# Single-residue swaps in a nanobody against myelin-oligodendrocyte glycoprotein

The binder covers one β-sheet face, with adjoining loops, of the Ig-like V-type domain of myelin-oligodendrocyte glycoprotein from the marmoset Callithrix jacchus. It is a 126-residue nanobody (VHH). All structures are computed, and each effect on binding is judged from the predicted interface rather than measured.

Target sequence: QFRVIGPSHPIQALVGDAAELPCRISPGKNATGMEVGWYRSPFSRVVHLYRNGKDQDGEQAPEYRGRTELLKDDIGEGKVTLKIRNVRFPDEGGFTCFFRDHSYQEEAAMQLKVE

Starting design: EVQLVESGGGLVQPGGSLRLSCAASGFTINKDTEIHWVRRAPGKGEELVARLLIRLDLTYYADSVKGRFTISADISKNTAYLQMNSLRVEDTAVYYCAREAEDDYYSPGEINADHWGQGTLVTVSS

In silico complex, binder last:
């Protein structure tokens, strides 16, 4: 059992720059074997998906193809950061990150402001 | 025309179980669909009970029902379900199913749904 923790304040980014969306589990543990991802609603638009030990692009929404990278330096402690490059105004708004370990899953919402 | 029809409600004793069904017509439940179950207890506002994001097989449950309720969908039958176990008096409410609204982004735990069904009454009483 774990909870998912995202940033407590909106993340600020300038159009054209990159945004970094951190997400972690508490208590921390190795998440290398978990499914980890970000999505937006409605229509379950997948921003980035990590599954089976690697990044997956088959479910990724077209508007995010080529623009996302999962930073995994601390995934062994259950910490990841999603980098979205070339931020655009439609990227503004809510994102949800989730971790799934077998049948157990949790998620956290976060906000991106674009200026 | 889009329609959602809830069924399976009724009178049950505390500790009992019910399975609610939500049959869709006028649209297809598919991997892009997000299904919501919402309840309204007498004199209370709406509470999001459960949500299913079919593409990712991700579920949300209200804290009051975690471990007791299970949301699912059967695409071949164009139907969603809410399995309710270990029912309590506090679960007494009219239960509605709904699909996601087509509008803007929203947070987990928020109700952002349209095309509500008529509801099915669940009464938990000894």
């Amino acid at each position: 059992q774990f909870r998912v923790i995202g940033p407590s304040h909106p993340i600020q980014a300038l159009v054209g720059d990159a945004a970094e969306l951190p997400c972690r589990i508490s208590p921390g543990k190795n998440a290398t074997g978990m499914e980890v991802g970000w999505y937006r609603s409605p229509f379950s638009r997948v921003v980035h998906l990590y599954r089976n030990g690697k990044d997956q692009d088959g479910e990724q929404a077209p508007e995010y193809r080529g623009r996302t990278e999962l930073l995994k330096d601390d995934i062994g402690e259950g910490k990841v950061t999603l980098k979205i490059r070339n931020v655009r105004f439609p990227d503004e708004g809510g994102f949800t990150c989730f971790f799934r370990d077998h049948s157990y899953q949790e998620e956290a919402a976060m906000q991106l402001k674009v200026e | 025309e889009v329609q959602l029809v809830e069924s399976g409600g009724g009178l049950v004793q505390p500790g009992g179980s019910l399975r609610l069904s939500c049959a869709a017509s006028g649209f297809t439940i598919n991997k892009d669909t997000e299904i919501h179950w919402v309840r309204r207890a007498p004199g209370k506002g709406e509470e999001l009970v459960a949500r299913l994001l079919i593409r990712l097989d991700l579920t949300y449950y209200a804290d009051s029902v975690k471990g007791r309720f299970t949301i699912s969908a059967d695409i071949s039958k164009n139907t969603a379900y809410l399995q309710m176990n270990s029912l309590r008096v506090e679960d007494t409410a009219v239960y509605y199913c709904a699909r996601e609204a087509e509008d803007d982004y929203y947070s987990p735990g928020e109700i952002n749904a349209d095309h509500w069904g008529q509801g099915t009454l669940v009464t938990v009483s000894s």

Numbering is sequential along each chain and follows no antibody scheme. Each variant makes one swap in the incumbent, the best design so far, and is compared with it.

(1) S107E is expected to improve binding. The binder's serine, in CDR3, only grazes target A109, and the glutamate does the same. The swap adds length and a negative charge but no new contact, so the contacts do not explain the gain. The variant becomes the incumbent.

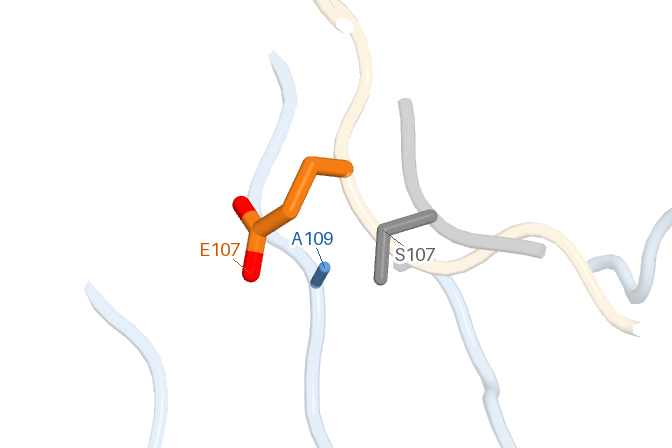
S107E beside target A109, with the old side chain in gray, the new one in orange and the target in blue. Here and below, any dashes link polar atoms that lie close in one sampled model; the text goes by what most predictions agree on, which may be fewer bonds.

(2) The modeled complex suggests that R55P greatly loosens binding. In the incumbent, R55 of CDR2 lies against target E59 and forms a salt bridge with it. With proline, the binder cannot be placed reliably on the target. Proline removes the charge and restricts the backbone, and either change could unsettle the loop. The swap is dropped.

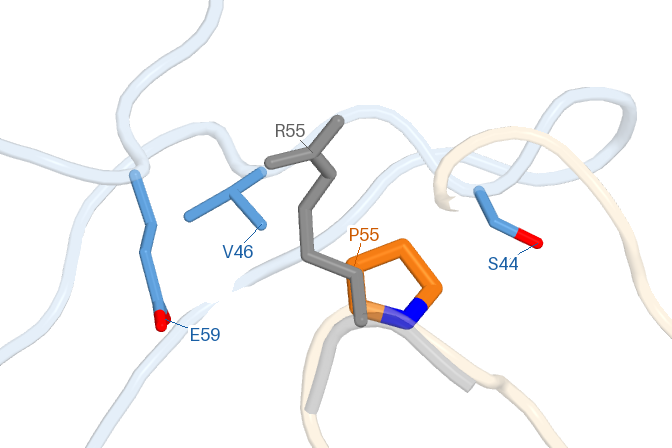
R55P with target S44, V46 and E59.

(3) R55M is predicted to be unfavorable for binding. Methionine keeps much of arginine's length but is uncharged, and it merely brushes target S44, V46 and E59. The missing salt bridge is a likely cost, which a new hydrogen bond from binder E100 to the backbone of target F43 does not appear to offset. R55 stays.

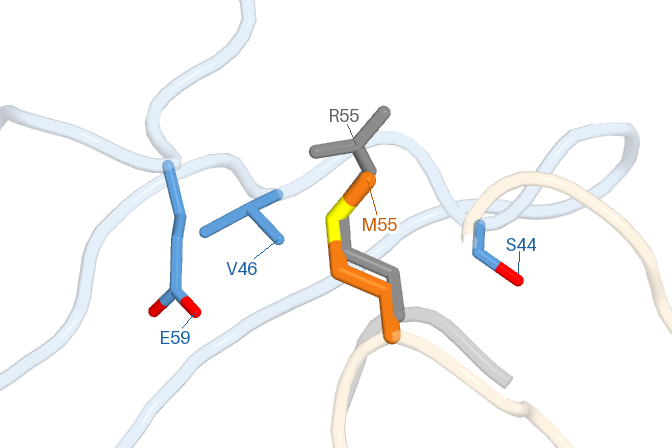
R55M with target S44, V46 and E59.

(4) The computed outcome of R55N is a loss of binding strength. Asparagine hydrogen-bonds to the backbone of target S44 but gives up the packing and salt bridge with target E59. A short, neutral amide seems a poor substitute for arginine's reach and charge, even when it finds a partner. The incumbent is unchanged.

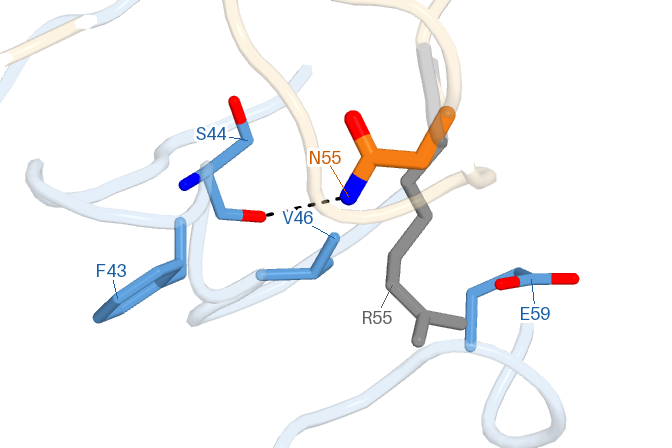
R55N with target F43, S44, V46 and E59.

(5) With P108H, the modeled binder appears to hold the target less tightly. The CDR3 proline rests against target E107. Histidine keeps that contact and adds a hydrogen bond to the same residue, while binder E100 gains one to the backbone of target F43. These additions do not account for a loss, though proline's rigidity may help to shape the loop. P108 is retained.

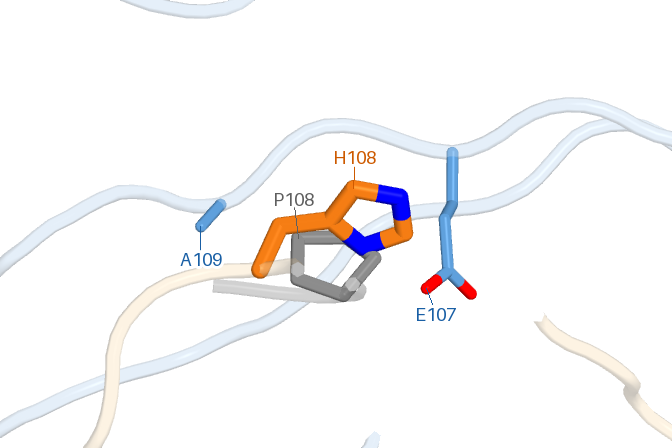
P108H with target E107 and A109.

(6) R55T is expected to weaken binding severely. The incumbent's arginine pairs with target E59, whereas the threonine variant yields no dependable model of the complex. Threonine is short, neutral and branched near the backbone. Since it and proline fare worse than methionine and asparagine, a constraint on loop shape may add to the cost of losing arginine. The swap is not kept.

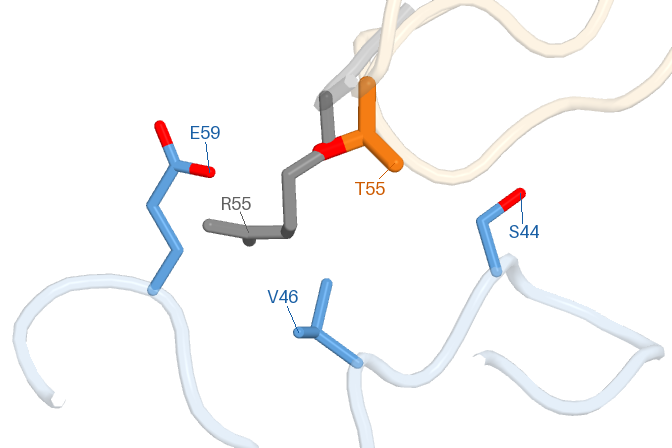
R55T with target S44, V46 and E59.

(7) Modeling suggests that L58T loosens binding sharply. Binder L58, in CDR2, sits against the aromatic rings of target Y39 and F98. With threonine there, the binder's position is too uncertain for contacts to be assigned. A smaller, more polar side chain probably covers this hydrophobic patch poorly. L58 stays.

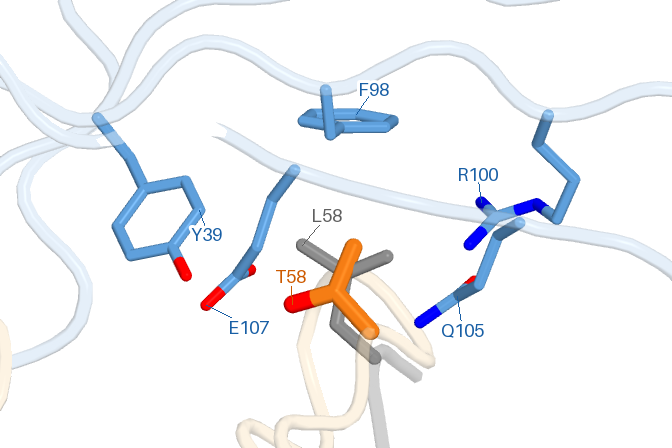
L58T with target Y39, F98, R100, Q105 and E107.

(8) L53V is predicted to be favorable for binding. Both leucine and valine at this CDR2 position pack against target Y39. Nearby, binder R55 gains contact with target S44, and binder L56 loses contact with target V46. The smaller side chain may let the loop settle differently while keeping a hydrophobic surface against the tyrosine. The new incumbent carries S107E and L53V.

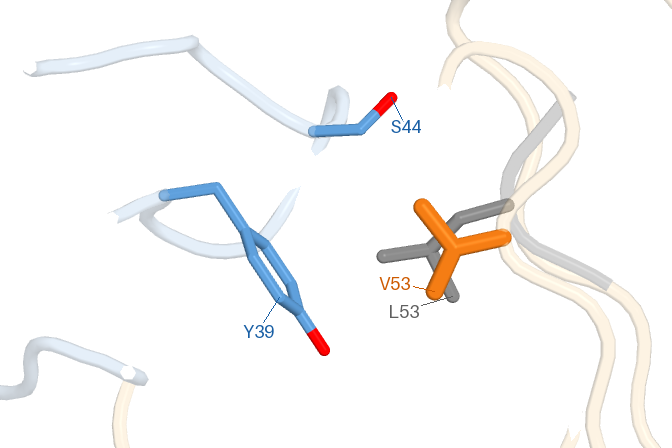
L53V with target Y39 and S44.

(9) The computed outcome of R51S is a large loss of binding strength. Binder R51, in CDR2, forms a salt bridge with target E107, and the serine variant has no well-defined placement on the target. Serine has neither the length nor the charge to make that bridge, which suggests that the ion pair helps to anchor the loop. R51 is retained.

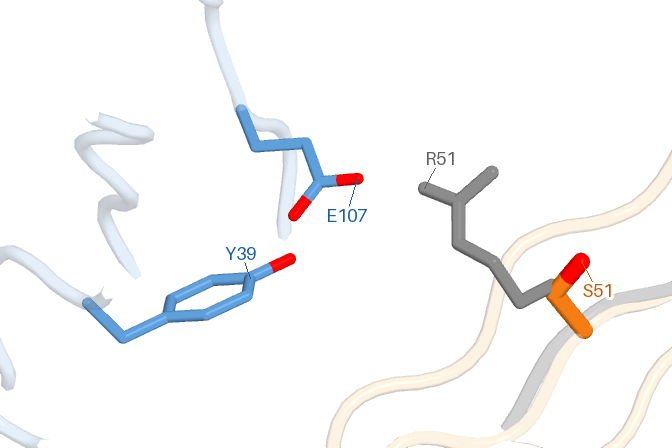
R51S, laid onto the earlier design's pose, with target Y39 and E107.

(10) With L58F, the modeled binder appears to hold the target far less tightly. Leucine contacts target Y39, F98 and Q105 in this incumbent. Phenylalanine keeps F98 and Q105, but leaves Y39 and lies against target E106 and E107. In this background, trading an aromatic neighbor for acidic ones may suit the larger hydrophobic ring poorly. The incumbent stands.

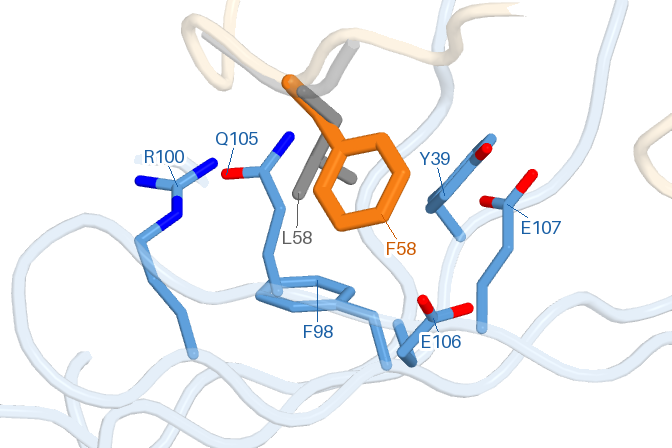
L58F with target Y39, F98, R100, Q105, E106 and E107.

(11) A101G is expected to improve binding greatly. Alanine and glycine at this CDR3 position both make only glancing contact with target P42. The new contacts lie elsewhere: binder E100 gains a hydrogen bond to target S41, and binder R55 gains one to target S44. Glycine allows backbone angles that alanine disfavors, which may let the binder fit this target loop more closely. A101G joins S107E and L53V in the incumbent.

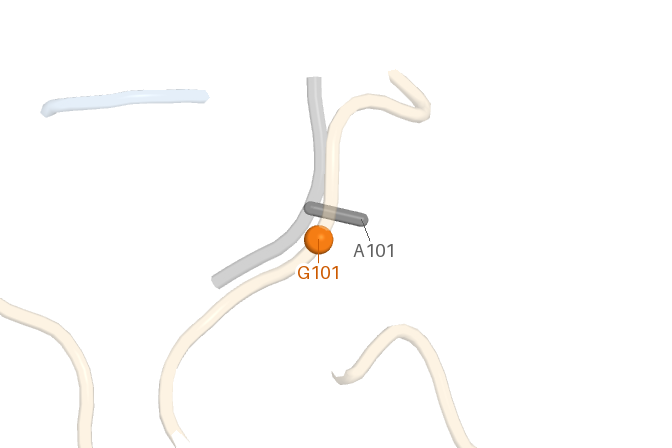
A101G, with no target residue close enough to be drawn.

(12) The modeled complex suggests that R55Q loosens binding. In this incumbent, R55 lies against target S44 and hydrogen-bonds to both its side chain and its backbone. Glutamine instead contacts target V46 and bonds to the backbone of target E59. Elsewhere, binder D32 gains a backbone-to-backbone hydrogen bond with target S44, binder E34 packs against that serine, and binder L56 regains target V46. These contacts apparently fall short of replacing those of arginine, and R55 stays.

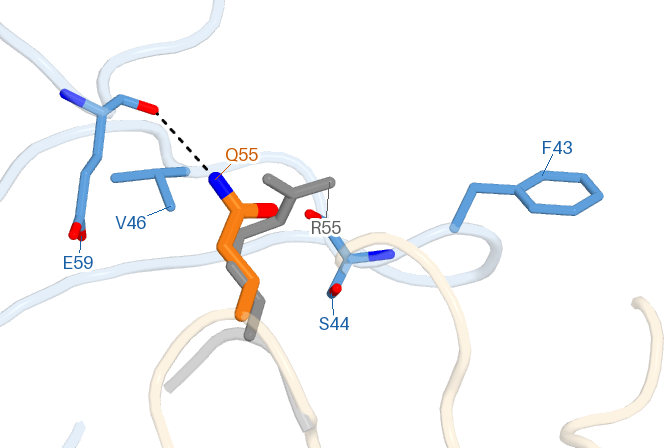
R55Q with target F43, S44, V46 and E59.

(13) Y105H is predicted to be unfavorable for binding. The CDR3 tyrosine spreads over target G94, A109, M110 and Q111, whereas histidine makes no consistent contact. The hydrogen bond from binder E100 to target S41 also disappears, as does the salt bridge from binder D104 to target R40. The larger ring probably both covers the sheet and holds its neighbors in place. The swap is dropped.

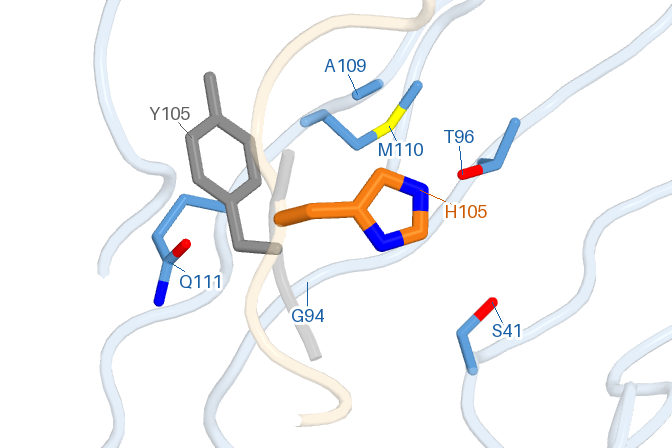
Y105H with target S41, G94, T96, A109, M110 and Q111.

(14) The computed outcome of L58F, now made in the incumbent that carries A101G, is no real change in binding. As in variant 10, phenylalanine leaves target Y39, keeps F98 and Q105, and adds E106 and E107. The same shift thus accompanies a large loss in one background and none in the other, so these contacts alone explain neither result. A101G may make the interface more tolerant of the ring. The incumbent keeps leucine.

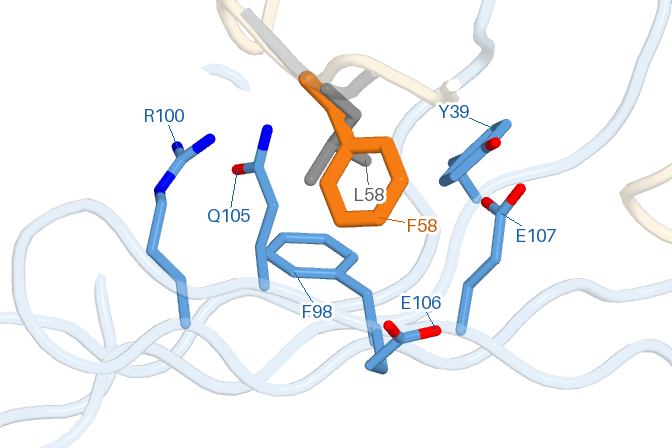
L58F with target Y39, F98, R100, Q105, E106 and E107.

(15) With Y106L, the modeled binder appears to hold the target much less tightly. The CDR3 tyrosine hydrogen-bonds to target S41, while leucine, which has no polar side-chain group, only skims target A109. Binder R55 also loses a hydrogen bond to target S44, although binder E34 gains one. The tyrosine likely supports the wider polar network around these serines. Y106 is retained.

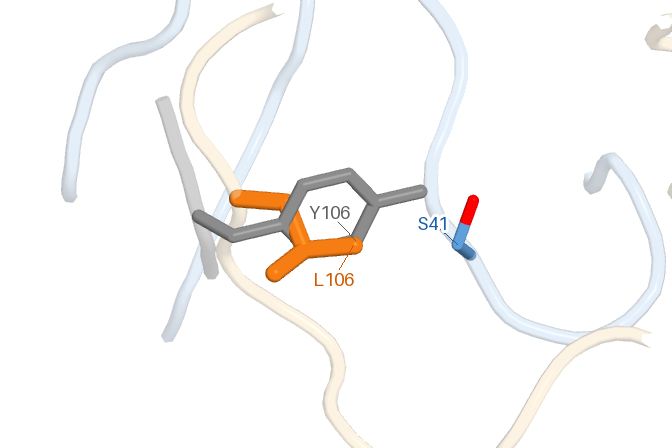
Y106L with target S41.

The best design overall is variant 11, which carries L53V, A101G and S107E. It is predicted to bind far better than the starting design, and its interface is modeled with confidence.

Final design: EVQLVESGGGLVQPGGSLRLSCAASGFTINKDTEIHWVRRAPGKGEELVARLVIRLDLTYYADSVKGRFTISADISKNTAYLQMNSLRVEDTAVYYCAREGEDDYYEPGEINADHWGQGTLVTVSS

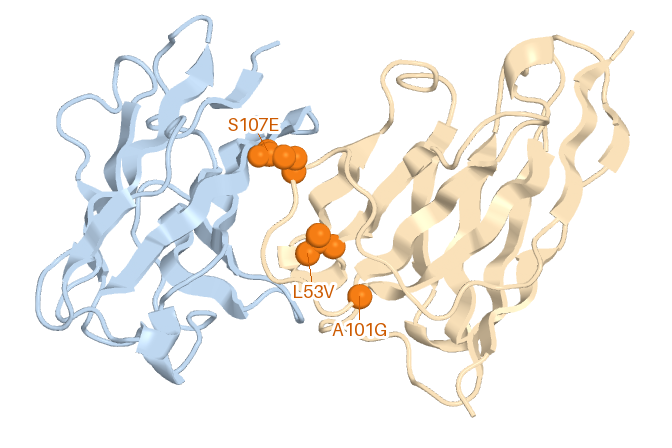
The whole final complex, with the target in pale blue, the binder in pale orange and the side chains that differ from the start as orange spheres.

The predictions favor an interface carried mainly by CDR2 and CDR3. In CDR2 they favor arginine at binder position 51, paired with target E107, and arginine at 55, which engages target E59 in the early models and S44 in the final one. The aromatic patch at target Y39 and F98 suits aliphatic side chains, with valine preferred to leucine at binder position 53 and leucine the safest choice at 58. The final model also has backbone hydrogen bonds from CDR2 to target R100 and Q105, and a salt bridge from binder K66 to target E106, though no variant tests these directly.

In CDR3 the predictions favor tyrosine at 105 to cover the sheet around target A109 to Q111, tyrosine at 106 to hydrogen-bond to target S41, and proline at 108. They also favor glycine at binder position 101 and glutamate at 107, although neither makes much contact with the target.

The swaps to avoid, on these predictions, are those that replace either arginine with a neutral residue, shrink either tyrosine, exchange P108 for histidine or put a small polar side chain at 58. Phenylalanine at 58 is at best neutral. An added hydrogen bond is not enough to predict tighter binding, since several variants gain one and still rank below the incumbent.